# Mutations in a minibinder against a glutaredoxin domain-containing protein

The target is a glutaredoxin domain-containing protein from Bacillariophycidae.

Target sequence: MKQCFLLLTSLFFARGINGTEELVQKLSTGENPAKFIEQKIDSHDVMVFARSYGPHNRRAKDLLRRLSRALNVNVEFLDVDLLPGWDKSLLMTELQELTGQWSFPNIFIGKKHIGGNKELDQRHALGELEDMIKEASIGQEL

Starting binder sequence: SNLTPEERERRKRILERIATILAIILAILRILVATSKDPKTRRRIVKLYRRAERLFFRVIDGLDQ

In silico complex, binder last:
Amino acid sequence: MKQCFLLLTSLFFARGINGTEELVQKLSTGENPAKFIEQKIDSHDVMVFARSYGPHNRRAKDLLRRLSRALNVNVEFLDVDLLPGWDKSLLMTELQELTGQWSFPNIFIGKKHIGGNKELDQRHALGELEDMIKEASIGQEL
Amino acid sequence: SNLTPEERERRKRILERIATILAIILAILRILVATSKDPKTRRRIVKLYRRAERLFFRVIDGLDQ
């Protein structure tokens, strides 16, 4: 998967040197999708790539918003389904390349990939989630 | 649901495989839109992209559940 994608983009980059500088692999803002995702993960103690609908997305948002507010840490929810143009599939594909996960929510705490709602619920049931969020705010990596 | 845990996991793997294939198709169509010089051909490719993208989102929604 990743190798085929890289080969296709490499071929178009080479073909475009003479008159077309960039392939259609950039977000509508001009940003590289991988860099955009990294910046979101790096700049937020809790970062959730989500959908604007669905019970799993709503549950994860409600829990993480409540805990992040209680612990005074920054949290960001980005509803990928609301993004313009080609940005939706570009980000979903890049998230899958980075994490191996197609599904939403796609959750990062302290720059670490937690997984989705199932993995979040497991951490919460074990009593680990609050400590993970708190440690994310002080810059430690776990 | 009437699916066993094993059947549910197989369905998940099938949907993930389909999502991967659709992601490749979407990437190819984006490249074809960017390089096509004929406006009629570009519009047709954009229509194909929109259809494939709708199916892609339905497949991903099936994984969210």

All structures and binding outcomes described here are computed, not measured.

(1) The first candidate carries A23V and Y49P. In the starting binder, Ala23 rests on target Trp102, while Tyr49 lies against target Trp86 and hydrogen-bonds to Ser89. Under these mutations, predicted affinity moves sharply downward. No reliable bound arrangement emerges, possibly because proline both removes the tyrosine contacts and disrupts the binder's second helix.

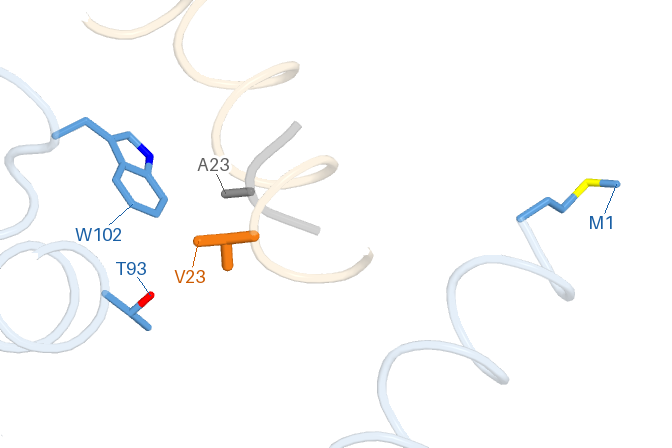
A23V near target Thr93 and Trp102, with the old side chain gray, the new one orange and target residues blue. Throughout, dashed lines are the polar contacts of just the one model drawn; some don't hold up in repeat predictions, and the text doesn't count them.

(2) T20F and R30M alter the first helix, where Thr20 hydrogen-bonds to target Trp102, and Arg30 meets target Trp86 and Leu90 and hydrogen-bonds to Ser89. This candidate is predicted to bind far less tightly than the starting design. Its placement is uncertain, and a plausible cause is that neither nonpolar replacement can supply the original hydrogen bond.

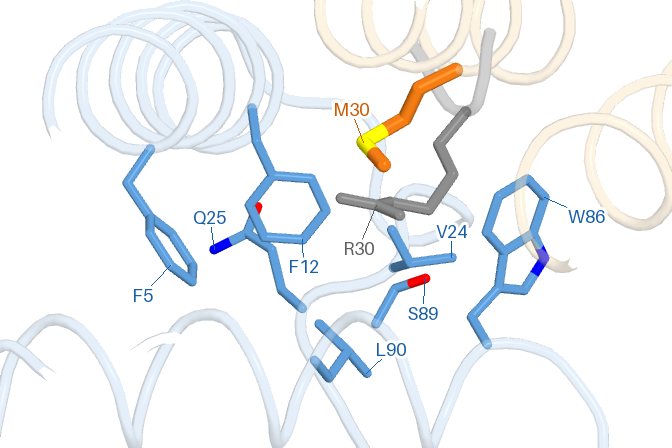
R30M with target Trp86, Ser89 and Leu90.

(3) D61Y and L63N lie late in the second helix. Asp61 forms a salt bridge with target Arg51 and a hydrogen bond with Tyr53, and Leu63 touches target Trp102. With both mutations, computed binding comes out much weaker than at the start. No dependable complex results, perhaps because a charge pair and a hydrophobic contact are removed together.

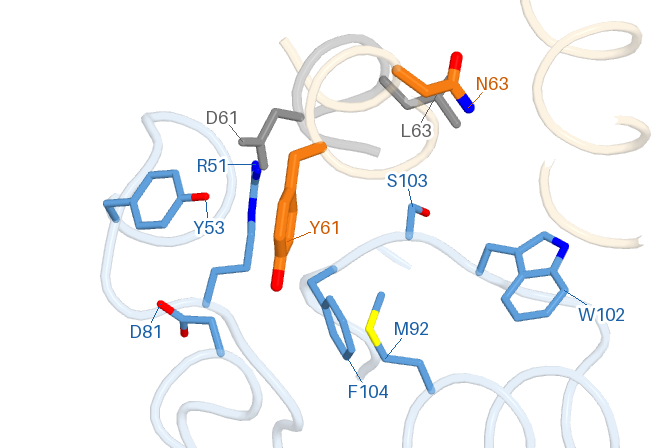
D61Y and L63N with target Arg51, Tyr53 and Trp102.

(4) L26H and V33L replace a leucine that grazes target Ser89 and a valine against target Trp86. Computationally, this candidate compares very unfavorably with the starting design. His26 presses on Ser89 and Leu33 keeps Trp86, but binder Arg30 loses its hydrogen bond to Ser89, and Phe56 and Leu63 lose packing. Histidine may crowd the serine, although its effect is not isolated.

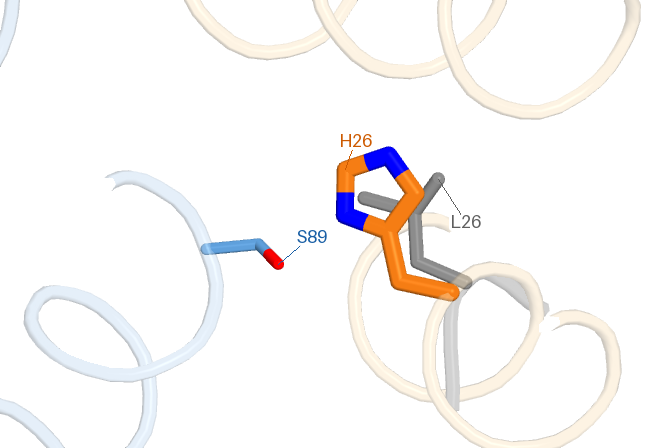
L26H with target Ser89.

(5) A23R and R30N replace the alanine on target Trp102 and the arginine spanning target Trp86, Ser89 and Leu90. The binder is now expected to bind far less readily. It sits differently, with Arg23 pairing with target Glu97 and Asn30 hydrogen-bonding to target Thr20 and the Phe12 backbone. These polar contacts apparently cannot make up for the original fit.

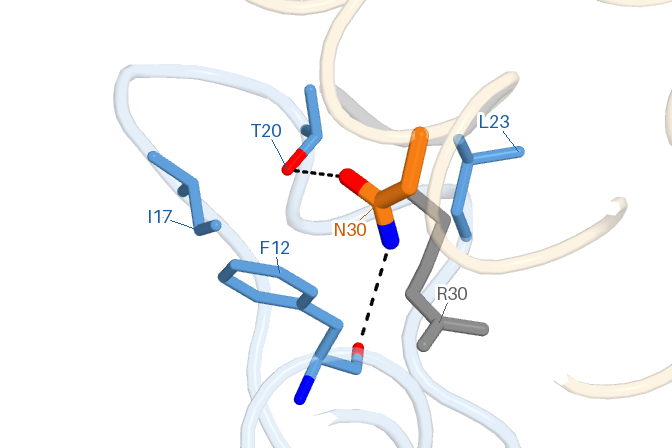
R30N with target Phe12, Thr20 and Leu23, the old binder overlaid on the new pose.

(6) A27R changes an alanine that skims target Gln25, and D64N an aspartate that pairs with target Arg51 and hydrogen-bonds to the Phe104 backbone. Under these mutations, predicted affinity moves upward, and both are carried forward. The binder shifts: Asn64 gives up the salt bridge, keeps the backbone bond and meets target His56, while Arg27 only brushes target Glu21 and Gln25. A neutral amide may suffice because binder Asp61 still pairs with Arg51, but either mutation could be responsible.

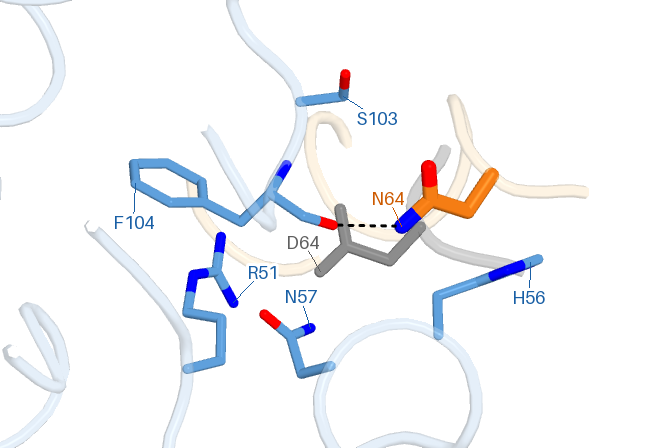
D64N with target Arg51, His56 and Phe104.

(7) I31T and E53D alter lightly engaged residues, Ile31 near target Ile17, Glu21 and Val24, and Glu53 near target Gly85, Lys88 and Ser89. This candidate is modelled as binding far less tightly than the best design so far. Thr31 hydrogen-bonds to Glu21 and Asp53 forms a salt bridge with Lys88, while binder Asn64 leaves target His56. These contacts do not explain so large a loss.

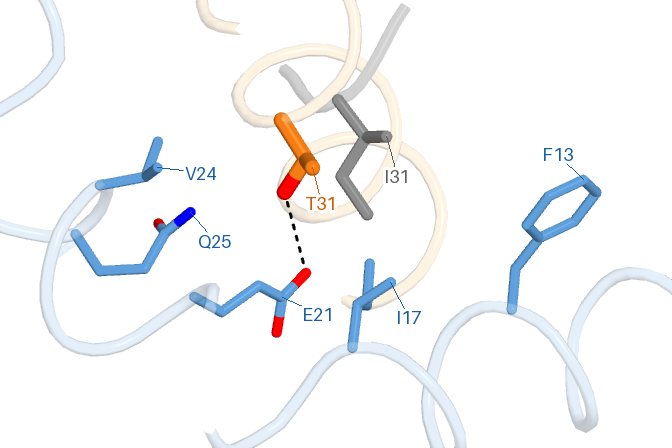
I31T with target Ile17, Glu21 and Val24.

(8) R27N and V33I replace the arginine at the fringe of target Glu21 and Gln25 and the valine on target Trp86. With them, predicted binding comes out about equal to that of the best design so far, which is retained. Asn27 hydrogen-bonds to Gln25 and Ile33 keeps the tryptophan contact, suggesting that position 27 need not be charged and that position 33 accepts another beta-branched side chain.

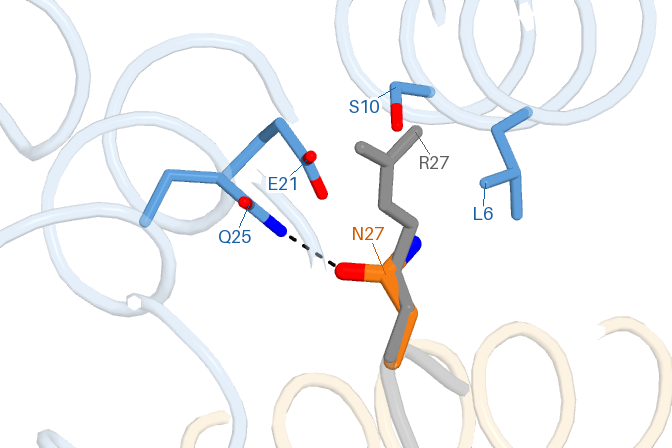
R27N with target Glu21 and Gln25.

(9) Y49K and F57E put charges in place of two aromatic residues, Tyr49 on target Trp86 and Ser89, and Phe57 on target Lys88 and Met92. Computationally, the candidate binds much less favorably than the best design so far. Lys49 reaches Trp86 and the target Gly85 backbone, and Glu57 pairs with Lys88. The likely cost is the lost packing on Met92 and the lost hydrogen bonds from binder positions 30 and 49 to Ser89.

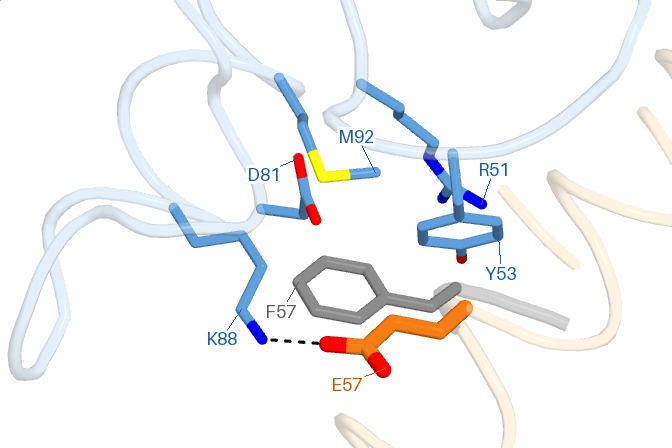
F57E with target Lys88 and Met92.

(10) E16W replaces a glutamate lying on target Trp102, and D61L the aspartate bonded to target Arg51 and Tyr53. The binder is now predicted to bind much less readily. It finds no convincing position, perhaps because leucine can make neither polar interaction, though the bulk of Trp16 may also contribute.

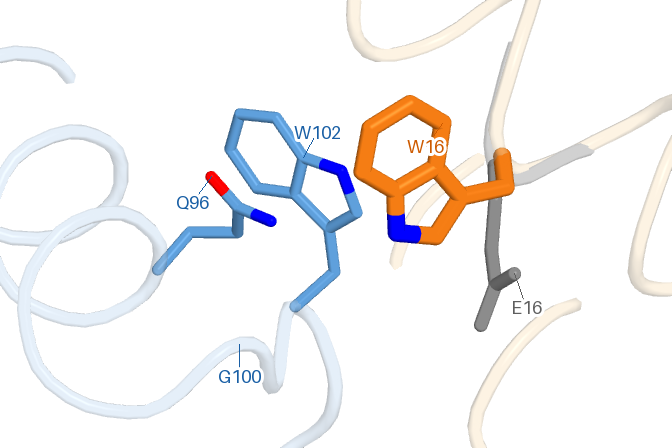
E16W with target Gln96, Gly100 and Trp102, the candidate overlaid on the earlier pose.

(11) A23V enlarges an alanine that now only grazes target Thr93 and Trp102, and V33A shrinks the valine on target Trp86. Under this pair, computed affinity moves steeply downward. Val23 engages both neighbors and Ala33 still reaches Trp86, but binder Phe56, Ile60 and Asn64 lose target Ser89, Phe104 and His56, respectively. Extra bulk at position 23 may lift the second helix away.

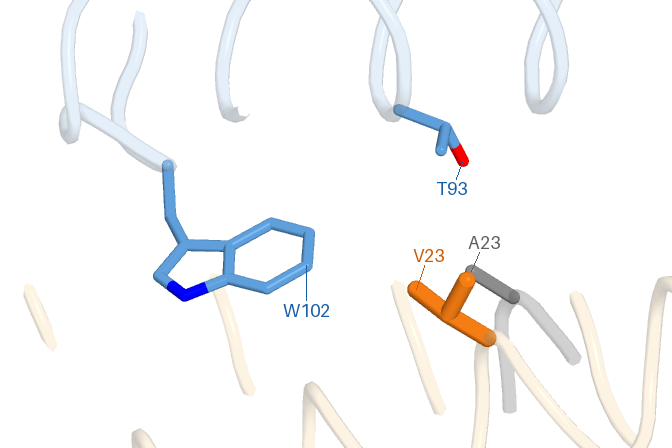
A23V with target Thr93 and Trp102.

(12) A23K and I24K replace the same alanine and an isoleucine with no lasting target contact. This candidate is predicted to bind less tightly than the best design so far. Lys23 lies along target Thr93 and Trp102 and bonds with Gln96 and Glu97, while Lys24 stays unengaged. The gains may be outweighed by binder Arg30 losing its bond to target Ser89, and Asn64 its contact with target His56.

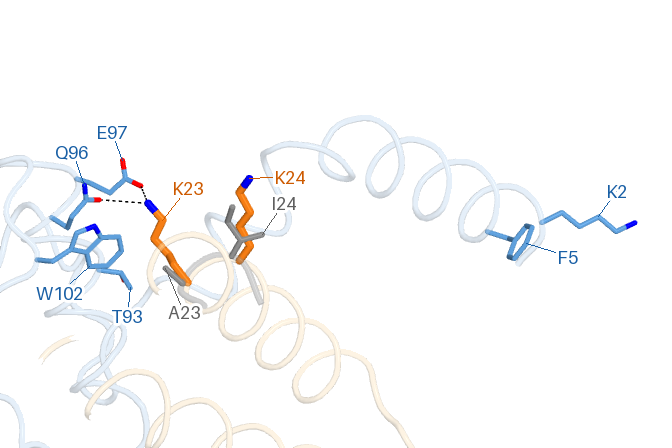
A23K and I24K with target Thr93, Gln96, Glu97 and Trp102.

(13) F56Y modifies the ring seated on target Ser89, Met92 and Trp102, and D61Y removes the partner of target Arg51 and Tyr53. With both tyrosines, modelled binding comes out far weaker than for the best design so far. The complex cannot be placed reliably, which again suggests a need for the Asp61 carboxylate.

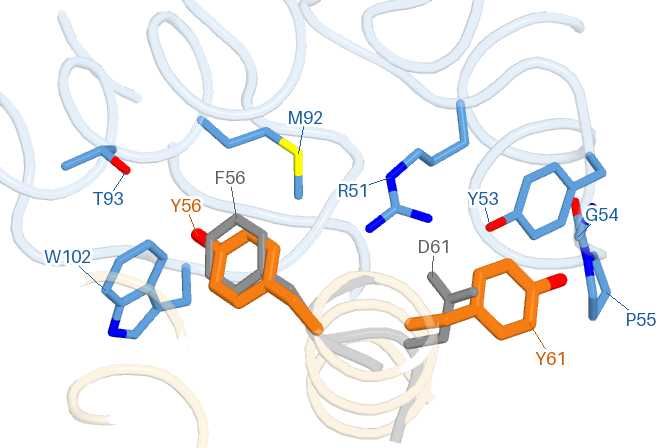
F56Y and D61Y with target Arg51, Tyr53, Met92 and Trp102, overlaid on the earlier pose.

(14) E53Q and D61V neutralize two acids, one loosely beside target Lys88 and the other bonded to target Arg51 and Tyr53. Computationally, this candidate compares very poorly with the best design so far. As with every Asp61 replacement, no trustworthy arrangement emerges, which implicates that residue although it is never mutated alone.

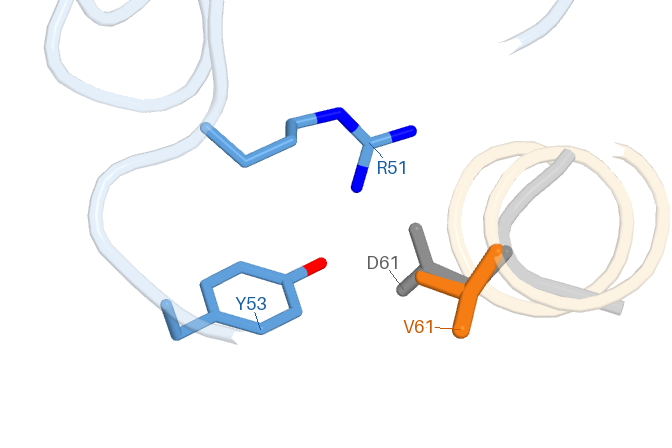
D61V with target Arg51 and Tyr53, overlaid on the earlier pose.

(15) R27F replaces the arginine near target Glu21 and Gln25, and F56Y the phenylalanine on target Ser89, Met92 and Trp102. The binder is now expected to bind far less readily. Tyr56 keeps those contacts and hydrogen-bonds to target Thr93, Phe27 meets target Phe5, Leu8, Thr9 and Val24, and Asn64 leaves target His56. Engaging the target's hydrophobic N-terminal stretch may disturb the main interface, but the contacts give no clear explanation.

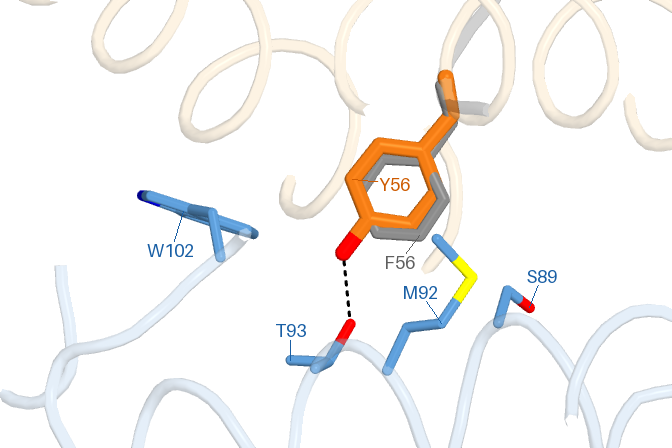
F56Y with target Ser89, Met92, Thr93 and Trp102.

(16) R30I and I31L alter neighbors in the first helix. Arg30 lies on target Val24, Trp86 and Leu90 and hydrogen-bonds to Ser89 and the Val24 backbone, whereas Ile31 makes only glancing contacts. Under these mutations, predicted affinity falls sharply. Ile30 retains just Val24 and Trp86, and Leu31 meets target Phe12 and Phe13. Added hydrophobic contact probably cannot replace arginine's reach and hydrogen bonds.

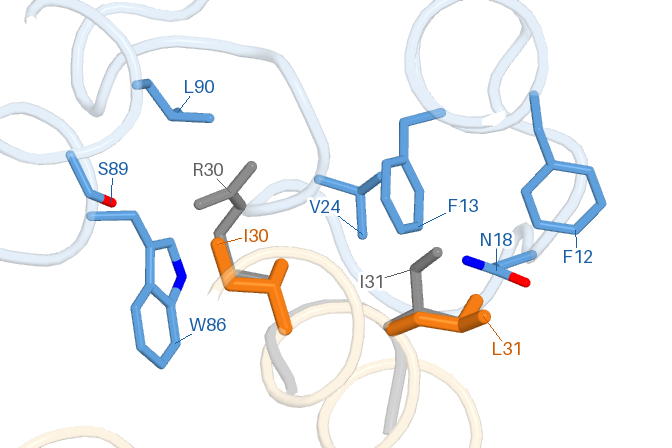
R30I and I31L with target Phe12, Phe13, Val24, Trp86 and Ser89.

(17) R50A removes an arginine with no persistent target contact, and F57L the ring on target Lys88 and Met92. This candidate is predicted to bind more tightly than the best design so far, and both mutations are kept. Ala50 remains off the interface, and Leu57 holds Met92 alone. A smaller hydrophobic side chain may fit the methionine better, or alanine may stabilize the helix, but the two effects are not separated.

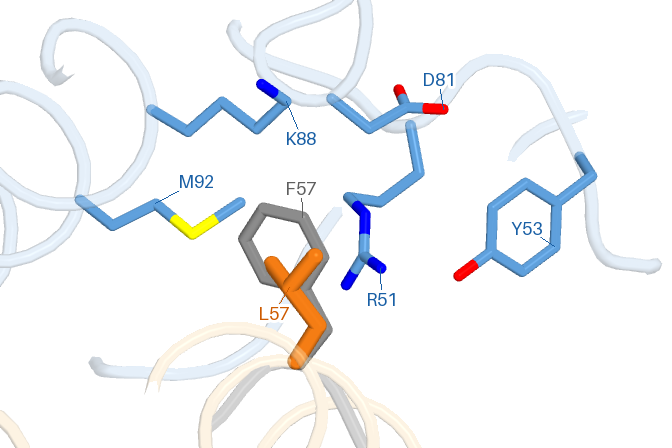
F57L with target Lys88 and Met92.

The best design overall is candidate 17, which carries A27R, R50A, F57L and D64N. It is predicted to bind far better than the starting design, and its interface is modelled with confidence.

Final binder sequence: SNLTPEERERRKRILERIATILAIILRILRILVATSKDPKTRRRIVKLYARAERLFLRVIDGLNQ

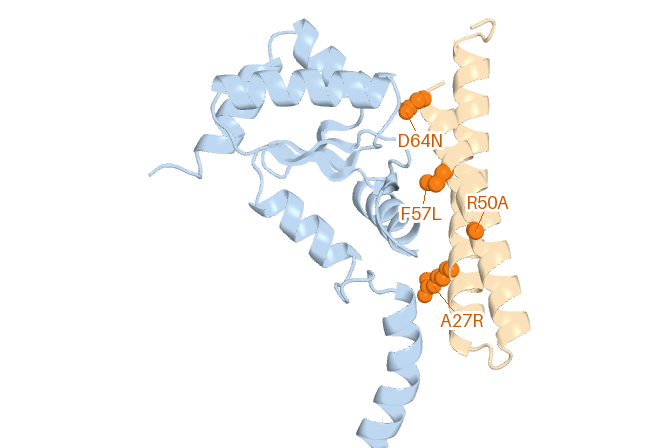
The final complex, with the target pale blue, the binder pale orange and side chains that differ from the start as orange spheres.

The predictions favor a binder that covers two target tryptophans and the nearby Met92. Binder Glu16, Ala19, Thr20, Ala23, Phe56, Ile60 and Leu63 surround Trp102, while Arg30, Val33 and Tyr49 cover Trp86. Position 23 appears best kept small, position 33 suits valine or isoleucine, and positions 56 and 57 suit nonpolar side chains against Met92.

The favored polar anchors are Arg30 and Tyr49 for target Ser89, Asp61 for target Arg51 and Tyr53, and a neutral Asn64 for target His56 and the Phe104 backbone. Because all mutations come in pairs, these preferences remain inferences. The predictions argue against replacing Arg30 or Asp61, putting proline in the second helix, or trading established contacts for new salt bridges or for packing on the target's N-terminal stretch.